Client: The target is a DUF1829 domain-containing protein from Lactobacillus, possibly just one domain of it: YNNIPVGEDLSLLGKSGRNSKFDIVVGRTRKKPQQAIKVVNTPINSNIANPLFRIIDVRESQPKTEFSVIANNINSPVSSDFKSAFKNYNIPVYSWSEREQWLSKFKLAM

The starting binder is a nanobody, numbered sequentially along its chain: QVQLQESGGGLVQAGGSLRLSCAASGSSIKNILVGWYRQAPGKQREFVAISFSSDTDYAGSVKGRFTISRDNAKNTVYLQMNSLEPEDTAVYYCNVRIGYVAYWGQGTQVTVSA

Predicted starting complex, target first:
Amino acid sequence: YNNIPVGEDLSLLGKSGRNSKFDIVVGRTRKKPQQAIKVVNTPINSNIANPLFRIIDVRESQPKTEFSVIANNINSPVSSDFKSAFKNYNIPVYSWSEREQWLSKFKLAM
Amino acid sequence: QVQLQESGGGLVQAGGSLRLSCAASGSSIKNILVGWYRQAPGKQREFVAISFSSDTDYAGSVKGRFTISRDNAKNTVYLQMNSLEPEDTAVYYCNVRIGYVAYWGQGTQVTVSA
Repeated sequence: YNNIPVGEDLSLLGKSGRNSKFDIVVGRTRKKPQQAIKVVNTPINSNIANPLFRIIDVRESQPKTEFSVIANNINSPVSSDFKSAFKNYNIPVYSWSEREQWLSKFKLAM
Repeated sequence: QVQLQESGGGLVQAGGSLRLSCAASGSSIKNILVGWYRQAPGKQREFVAISFSSDTDYAGSVKGRFTISRDNAKNTVYLQMNSLEPEDTAVYYCNVRIGYVAYWGQGTQVTVSA
């Protein structure tokens, strides 16, 4: 497989019956599960609850999907409460400024 | 380990208000995700409201009418329901999520008459 399948702005059904939109969905391969990613452009305390709940809701109905957050820290530093909240729920947070270090895990692994 | 007890349900006329309470024991609700869900007869359980710290979010059908709040000192979550409509009739459940585990209360019946 020369290219990893990637969808943008895809909705996944959660356990609550709500559809939640994910900014990036990387399809399942032989070596990696499907990955669903939310982008949070202002990673501060007031933007924790919605993305957190939506990820957990979908995770409860899609146990084979891995979830993560890309935090856009260009104009707003990632608050410590934001980082701690997602860490406490086992959801990795990747800072956009550090994308060179983590991007390969989503696009090049087969 | 975590136990949740809902109260405050009942029968109310359309346009009325109710306040639901959910007392938690076995864990502090500080800095954890808490929420309210509801299930009408013959329907799937649906999302109503969530809270994390001071941040909240609501289902579109209840936004502007319902308010989730918490009192960390009393370890209690509240749902203030205003401008109730017959379509709000359901069993209401509070919920706490810690890591991968969801804890649920037993539910409290809310019935809104026309």

Where do they meet?

Consultant: The site is mostly helical, including the target's I48, A49, N50, L52, F53, I56, R59, E60, A85, N88 and Y89. R18 lies on a strand, and S16, S46 and N90 in loops. Every complex here is a computed model, so the outcomes are predictions rather than measurements.

Client: What does the replacement D57->L in the binder's CDR2 do?

Consultant: It is predicted to be neutral. Aspartate hydrogen-bonds to the target's N50, whereas leucine only grazes R18, N50 and F53. That bond seems dispensable, and the starting design remains the baseline.

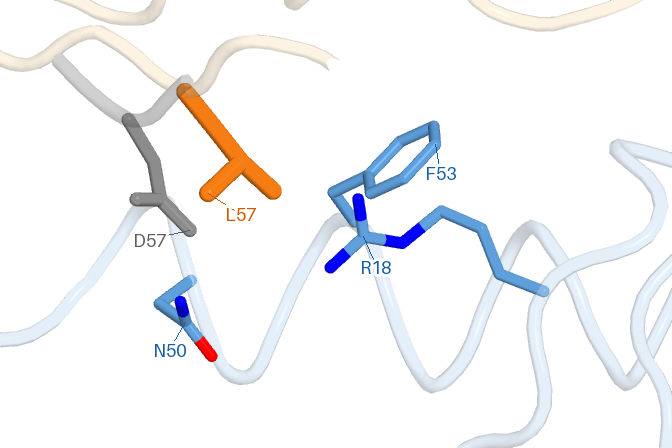
D57->L near the target's R18, N50 and F53, with the old side chain gray, the new one orange and target residues blue. In every panel, a dashed line is a polar contact in that particular model; the text follows the consensus of the predictions, so the two can differ.

Client: And S53->E and S54->D in CDR2, with Y100->L in CDR3?

Consultant: Predicted binding hardly moves. Binder positions 53 and 54 make no lasting contact before or after. Y100 rests against the target's R59 and N90, while leucine only brushes R59, and the binder's G99 loses its backbone hydrogen bond to R59. The baseline stays.

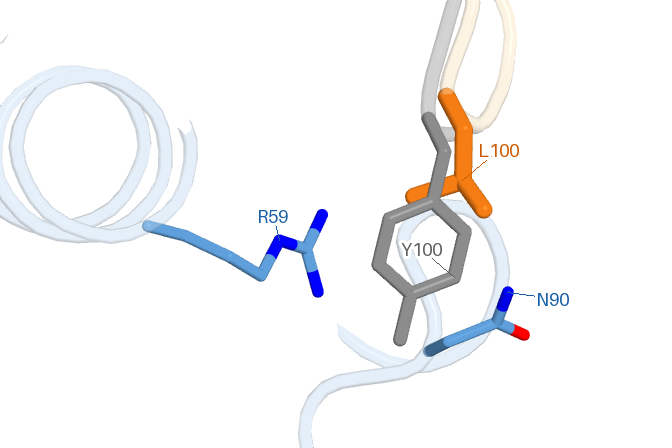
Y100->L beside the target's R59 and N90.

Client: What about S54->E alone?

Consultant: No change in affinity is expected. Neither side chain engages the target, so the added charge probably has nothing to act on.

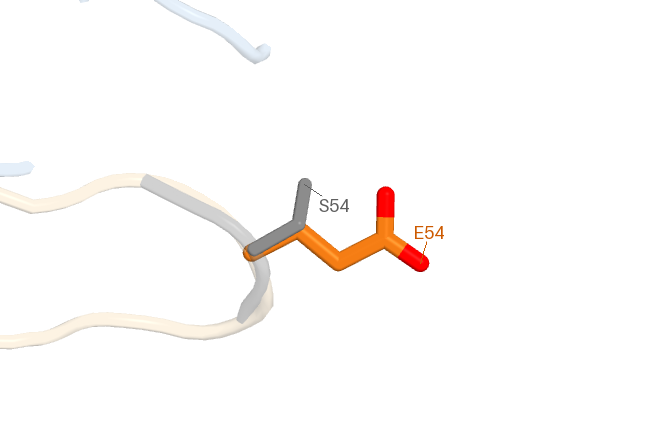
S54->E, with no target residue close enough to show.

Client: How does I50->Y in CDR2 fare?

Consultant: It comes out ahead in the prediction and becomes the baseline. Isoleucine contacts the target's F53, and tyrosine reaches A49 as well. The larger ring probably covers this nonpolar patch better, even though the binder's D57 loses its bond to the target's N50.

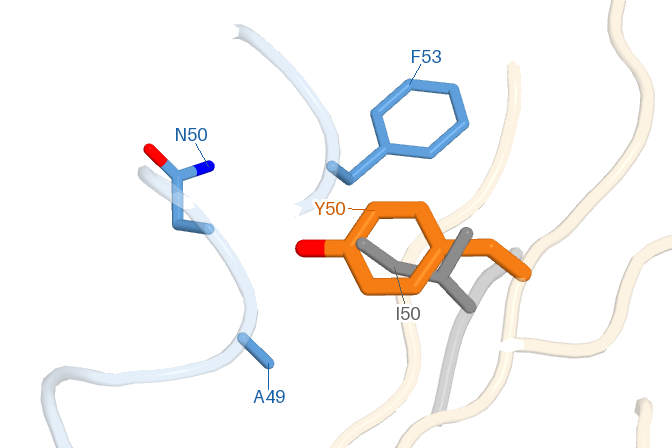
I50->Y with the target's A49, N50 and F53.

Client: And Y100->R?

Consultant: The predicted effect is negligible, so tyrosine stays. Arginine still lies against the target's R59, but gives up N90 and brings two positive charges together. This position appears fairly tolerant.

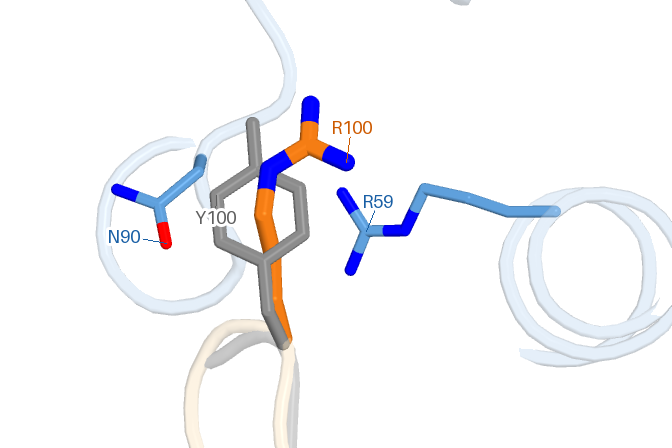
Y100->R next to the target's R59 and N90.

Client: Suppose D55->L in CDR2 comes with I98->E in CDR3?

Consultant: That is expected to reduce affinity sharply. In the baseline, D55 sits against the target's A49 and I98 skims Y89. The variant has no reliable placement on the target, so its contacts cannot tell us which replacement is responsible.

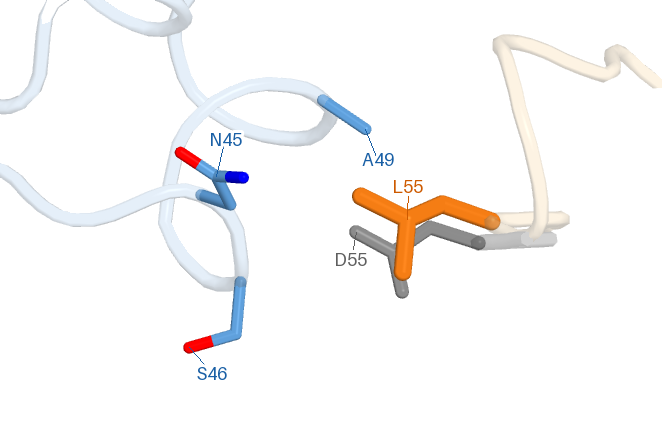
D55->L near the target's N45, S46 and A49.

Client: What of L33->D in CDR1 with A102->G in CDR3?

Consultant: The variant falls far behind in the prediction, with no convincing bound arrangement. L33 leans on the target's F53 and bonds to Y89 through its backbone, while A102 scarcely reaches E60. A charge against that aromatic surface is the likelier problem, though the pair is not separated.

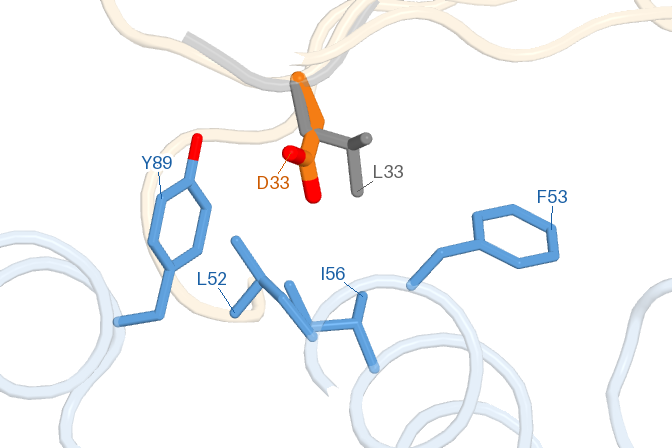
L33->D laid onto the baseline's pose, with the target's L52, F53, I56 and Y89.

Client: And G99->P in CDR3?

Consultant: It is predicted to be strongly deleterious, leaving the binding geometry uncertain. G99 makes a backbone hydrogen bond to the target's R59, but an earlier variant loses that bond at no apparent cost. More plausibly, the loop needs glycine's small size or flexibility.

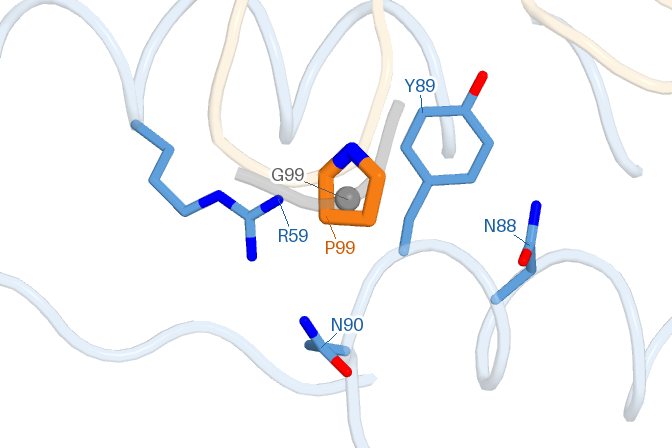
G99->P near the target's R59, N88, Y89 and N90.

Client: What happens with R97->K and Y100->N, both in CDR3?

Consultant: The predicted effect is positive, and both enter the baseline. Lysine keeps arginine's salt bridge to the target's E60 and its backbone bond to Y89, while losing contact with I56. Asparagine trades tyrosine's packing on R59 and N90 for a hydrogen bond to R59. A short polar group may suit that edge, but either replacement could account for the gain.

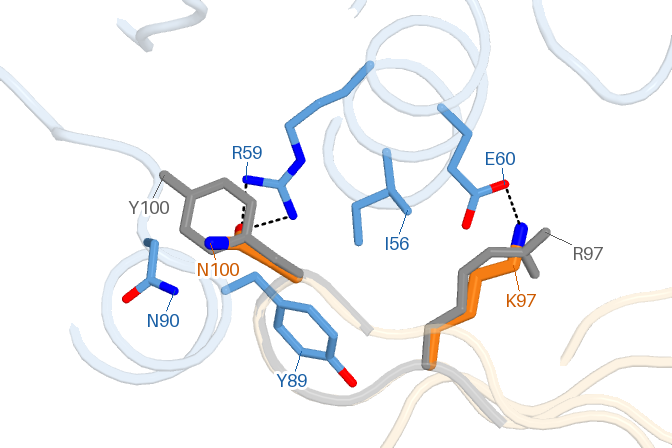
R97->K and Y100->N with the target's I56, R59, E60, Y89 and N90.

Client: How about I32->T in CDR1, Y50->L and G99->L?

Consultant: Together they are predicted to impair binding severely, and no dependable pose emerges. They alter a light touch on the target's Y89, the ring covering A49 and F53, and the glycine beside R59. The last two are plausible culprits.

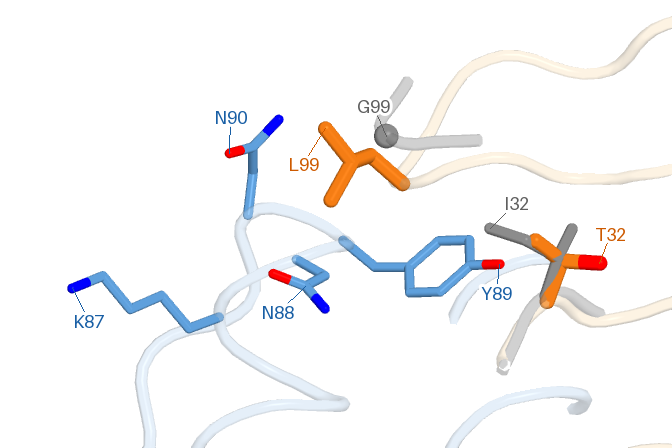
G99->L and I32->T laid onto the baseline's pose, near the target's K87, N88, Y89 and N90.

Client: And I32->W, D55->V and I98->V?

Consultant: This set is expected to enhance affinity, and all three join the baseline. Where isoleucine merely brushes the target's Y89, tryptophan lies against both N88 and Y89. V55 keeps the A49 contact without a charge, and V98 stays marginal to Y89. Tryptophan's broad ring is an appealing explanation, but its share is not isolated.

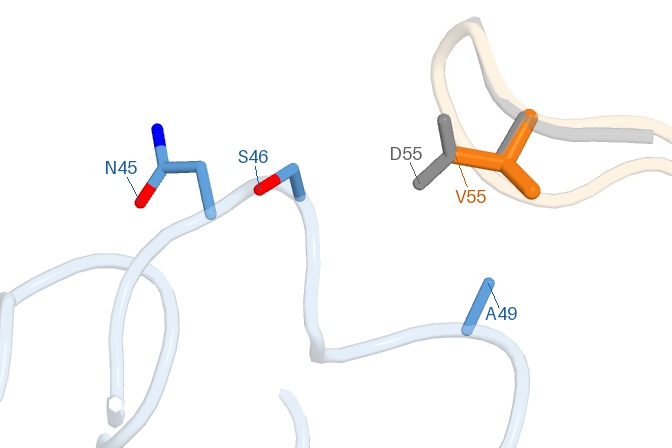
D55->V near the target's N45, S46 and A49.

Client: What does F52->D in CDR2 do alongside N100->P?

Consultant: The predicted effect is strongly negative, with no trustworthy complex. The binder's F52 nestles among the target's I48, A49, L52 and A85, a nonpolar cluster ill suited to aspartate. N100 now hydrogen-bonds to R59 and N90, which a proline side chain cannot do. Either loss could matter.

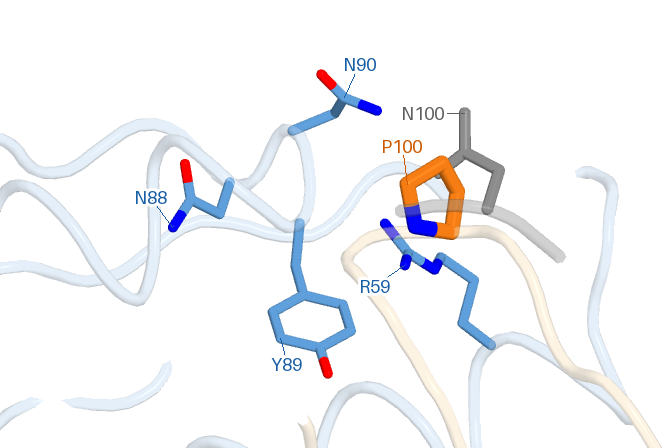
N100->P laid onto the baseline's pose, near the target's R59, N88, Y89 and N90.

Client: And V55->I?

Consultant: It comes out level in the prediction, so valine stays. Both residues touch the target's A49, and the extra carbon finds no new partner.

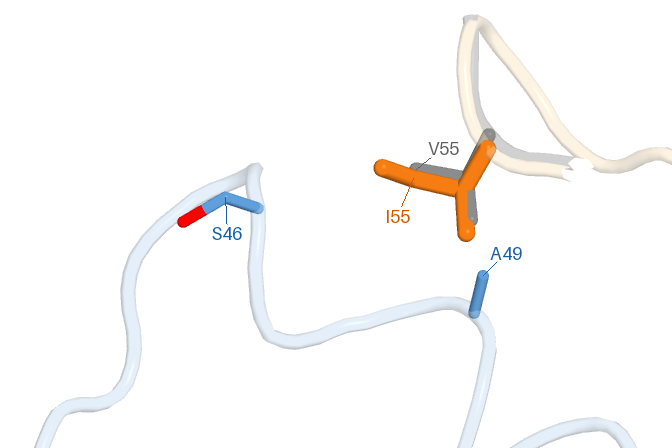
V55->I beside the target's S46 and A49.

Client: What about W32->I, F52->M and N100->Q?

Consultant: A large drop in affinity is expected. Position 32 loses the target's N88 and only grazes Y89. Methionine keeps I48, A49 and L52 but misses A85, and glutamine rests on R59 without asparagine's hydrogen bonds. These conservative-looking or previously seen residues each thin the interface, and the losses may add up.

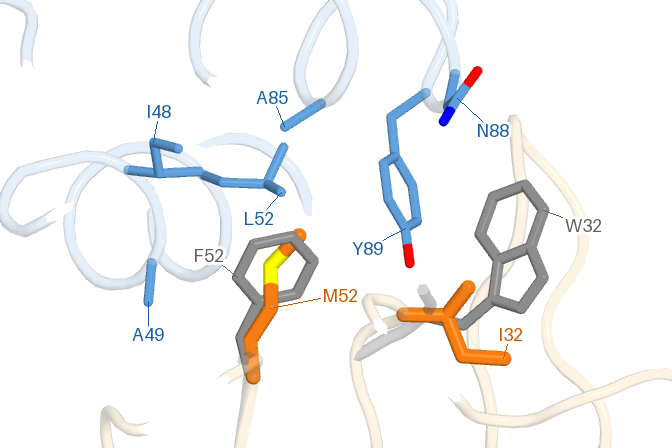
F52->M and W32->I with the target's I48, A49, L52, A85, N88 and Y89.

Client: How do L33->M, Y50->R and G99->R fare?

Consultant: They come out behind in the prediction, and the binder shifts. M33 adds the target's L52 and I56 to its contacts. R50 leaves A49 and forms salt bridges with the target's D57 and E60, but approaches the like-charged R18. R99 bonds to N88 instead of R59.

In the framework, the binder's Y37 gains the target's E60 and its R45 gains K15, but its F47 leaves R18 and F53. N100 also loses its bond to R59. The new contacts apparently fail to repay those lost.

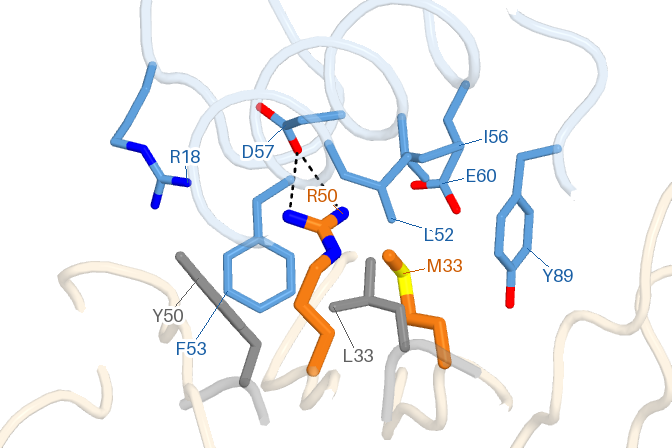
Y50->R and L33->M with the target's R18, L52, F53, I56, D57, E60 and Y89.

Client: And D57->T in the binder?

Consultant: It is predicted to impair binding greatly. In this baseline, aspartate forms a salt bridge with the target's R18, while threonine makes no stable contact. Leucine is tolerated in the starting design, which lacks that bridge, so the charge's value probably depends on its surroundings.

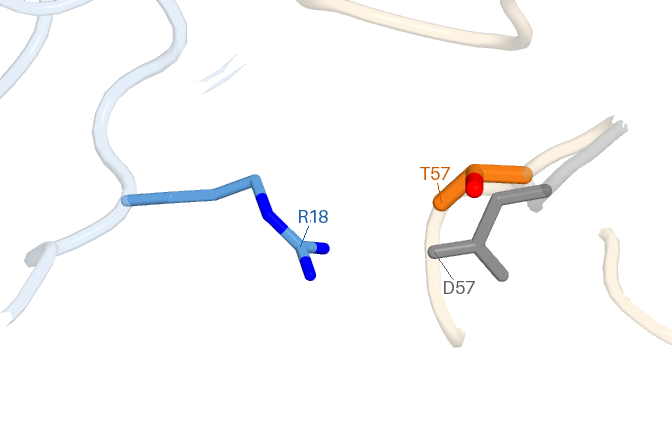
D57->T near the target's R18.

Client: What of L33->G with G99->L?

Consultant: The pair is predicted to be highly deleterious, and the binder finds no settled position. One replacement strips away the side chain touching the target's F53, and the other adds bulk at the glycine that bonds to R59. Both could contribute.

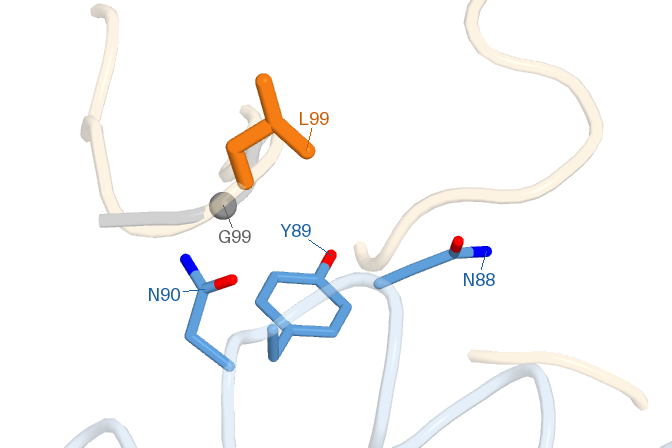
G99->L laid onto the baseline's pose, near the target's N88, Y89 and N90.

Client: And W32->N, L33->D and F52->M?

Consultant: This variant trails far behind in the prediction, without a credible pose. It disturbs packing against the target's N88 and Y89, against F53, and in the cluster around L52. Losing so much nonpolar surface is a likely cause.

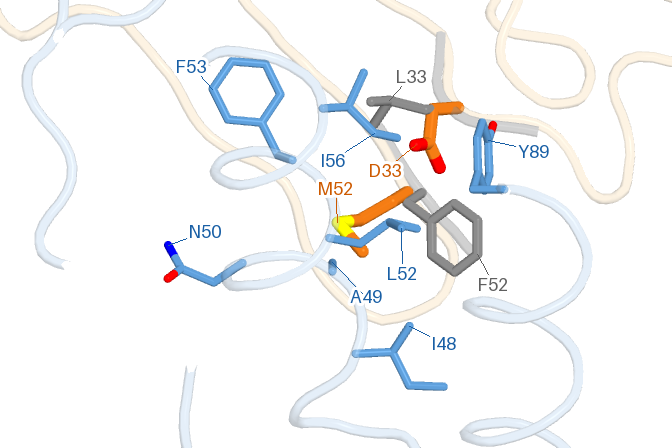
F52->M and L33->D laid onto the baseline's pose, with the target's I48, A49, N50, L52, F53, I56 and Y89.

Client: Which design is best overall?

Consultant: The one carrying I32->W, I50->Y, D55->V, R97->K, I98->V and Y100->N. It is predicted to bind far better than the start, with moderate confidence in the modelled interface. Its sequence is: QVQLQESGGGLVQAGGSLRLSCAASGSSIKNWLVGWYRQAPGKQREFVAYSFSSVTDYAGSVKGRFTISRDNAKNTVYLQMNSLEPEDTAVYYCNVKVGNVAYWGQGTQVTVSA

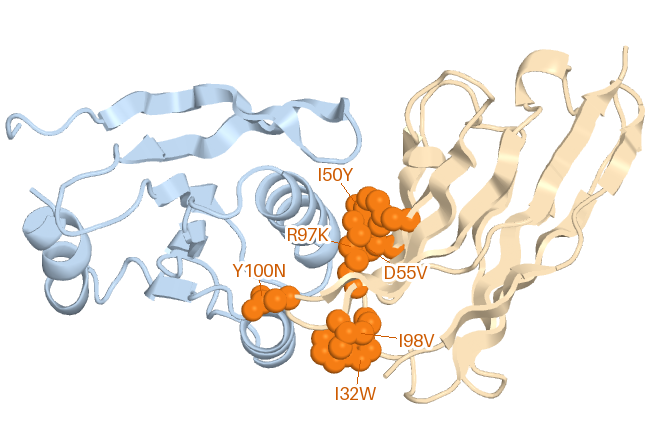
The final complex, with the target pale blue, the binder pale orange and side chains that differ from the start as orange spheres.

Client: So what does this target want from a binder?

Consultant: The predictions favor a nonpolar, largely aromatic center. The binder's L33, F47 and Y50 gather on the target's F53, F52 fills the I48, A49, L52 and A85 cluster, and W32 covers N88 and Y89. Around it they favor matched polar groups: binder D57 for the target's R18, K97 for E60, and N100 for R59 and N90. Valine or isoleucine serves at binder position 55, and position 54 appears permissive.

They disfavor replacing G99 or losing the binder's D57 once it pairs with R18. Charges at binder positions 33, 50 and 52 and smaller replacements for the aromatics also look risky, although that evidence comes from combined replacements.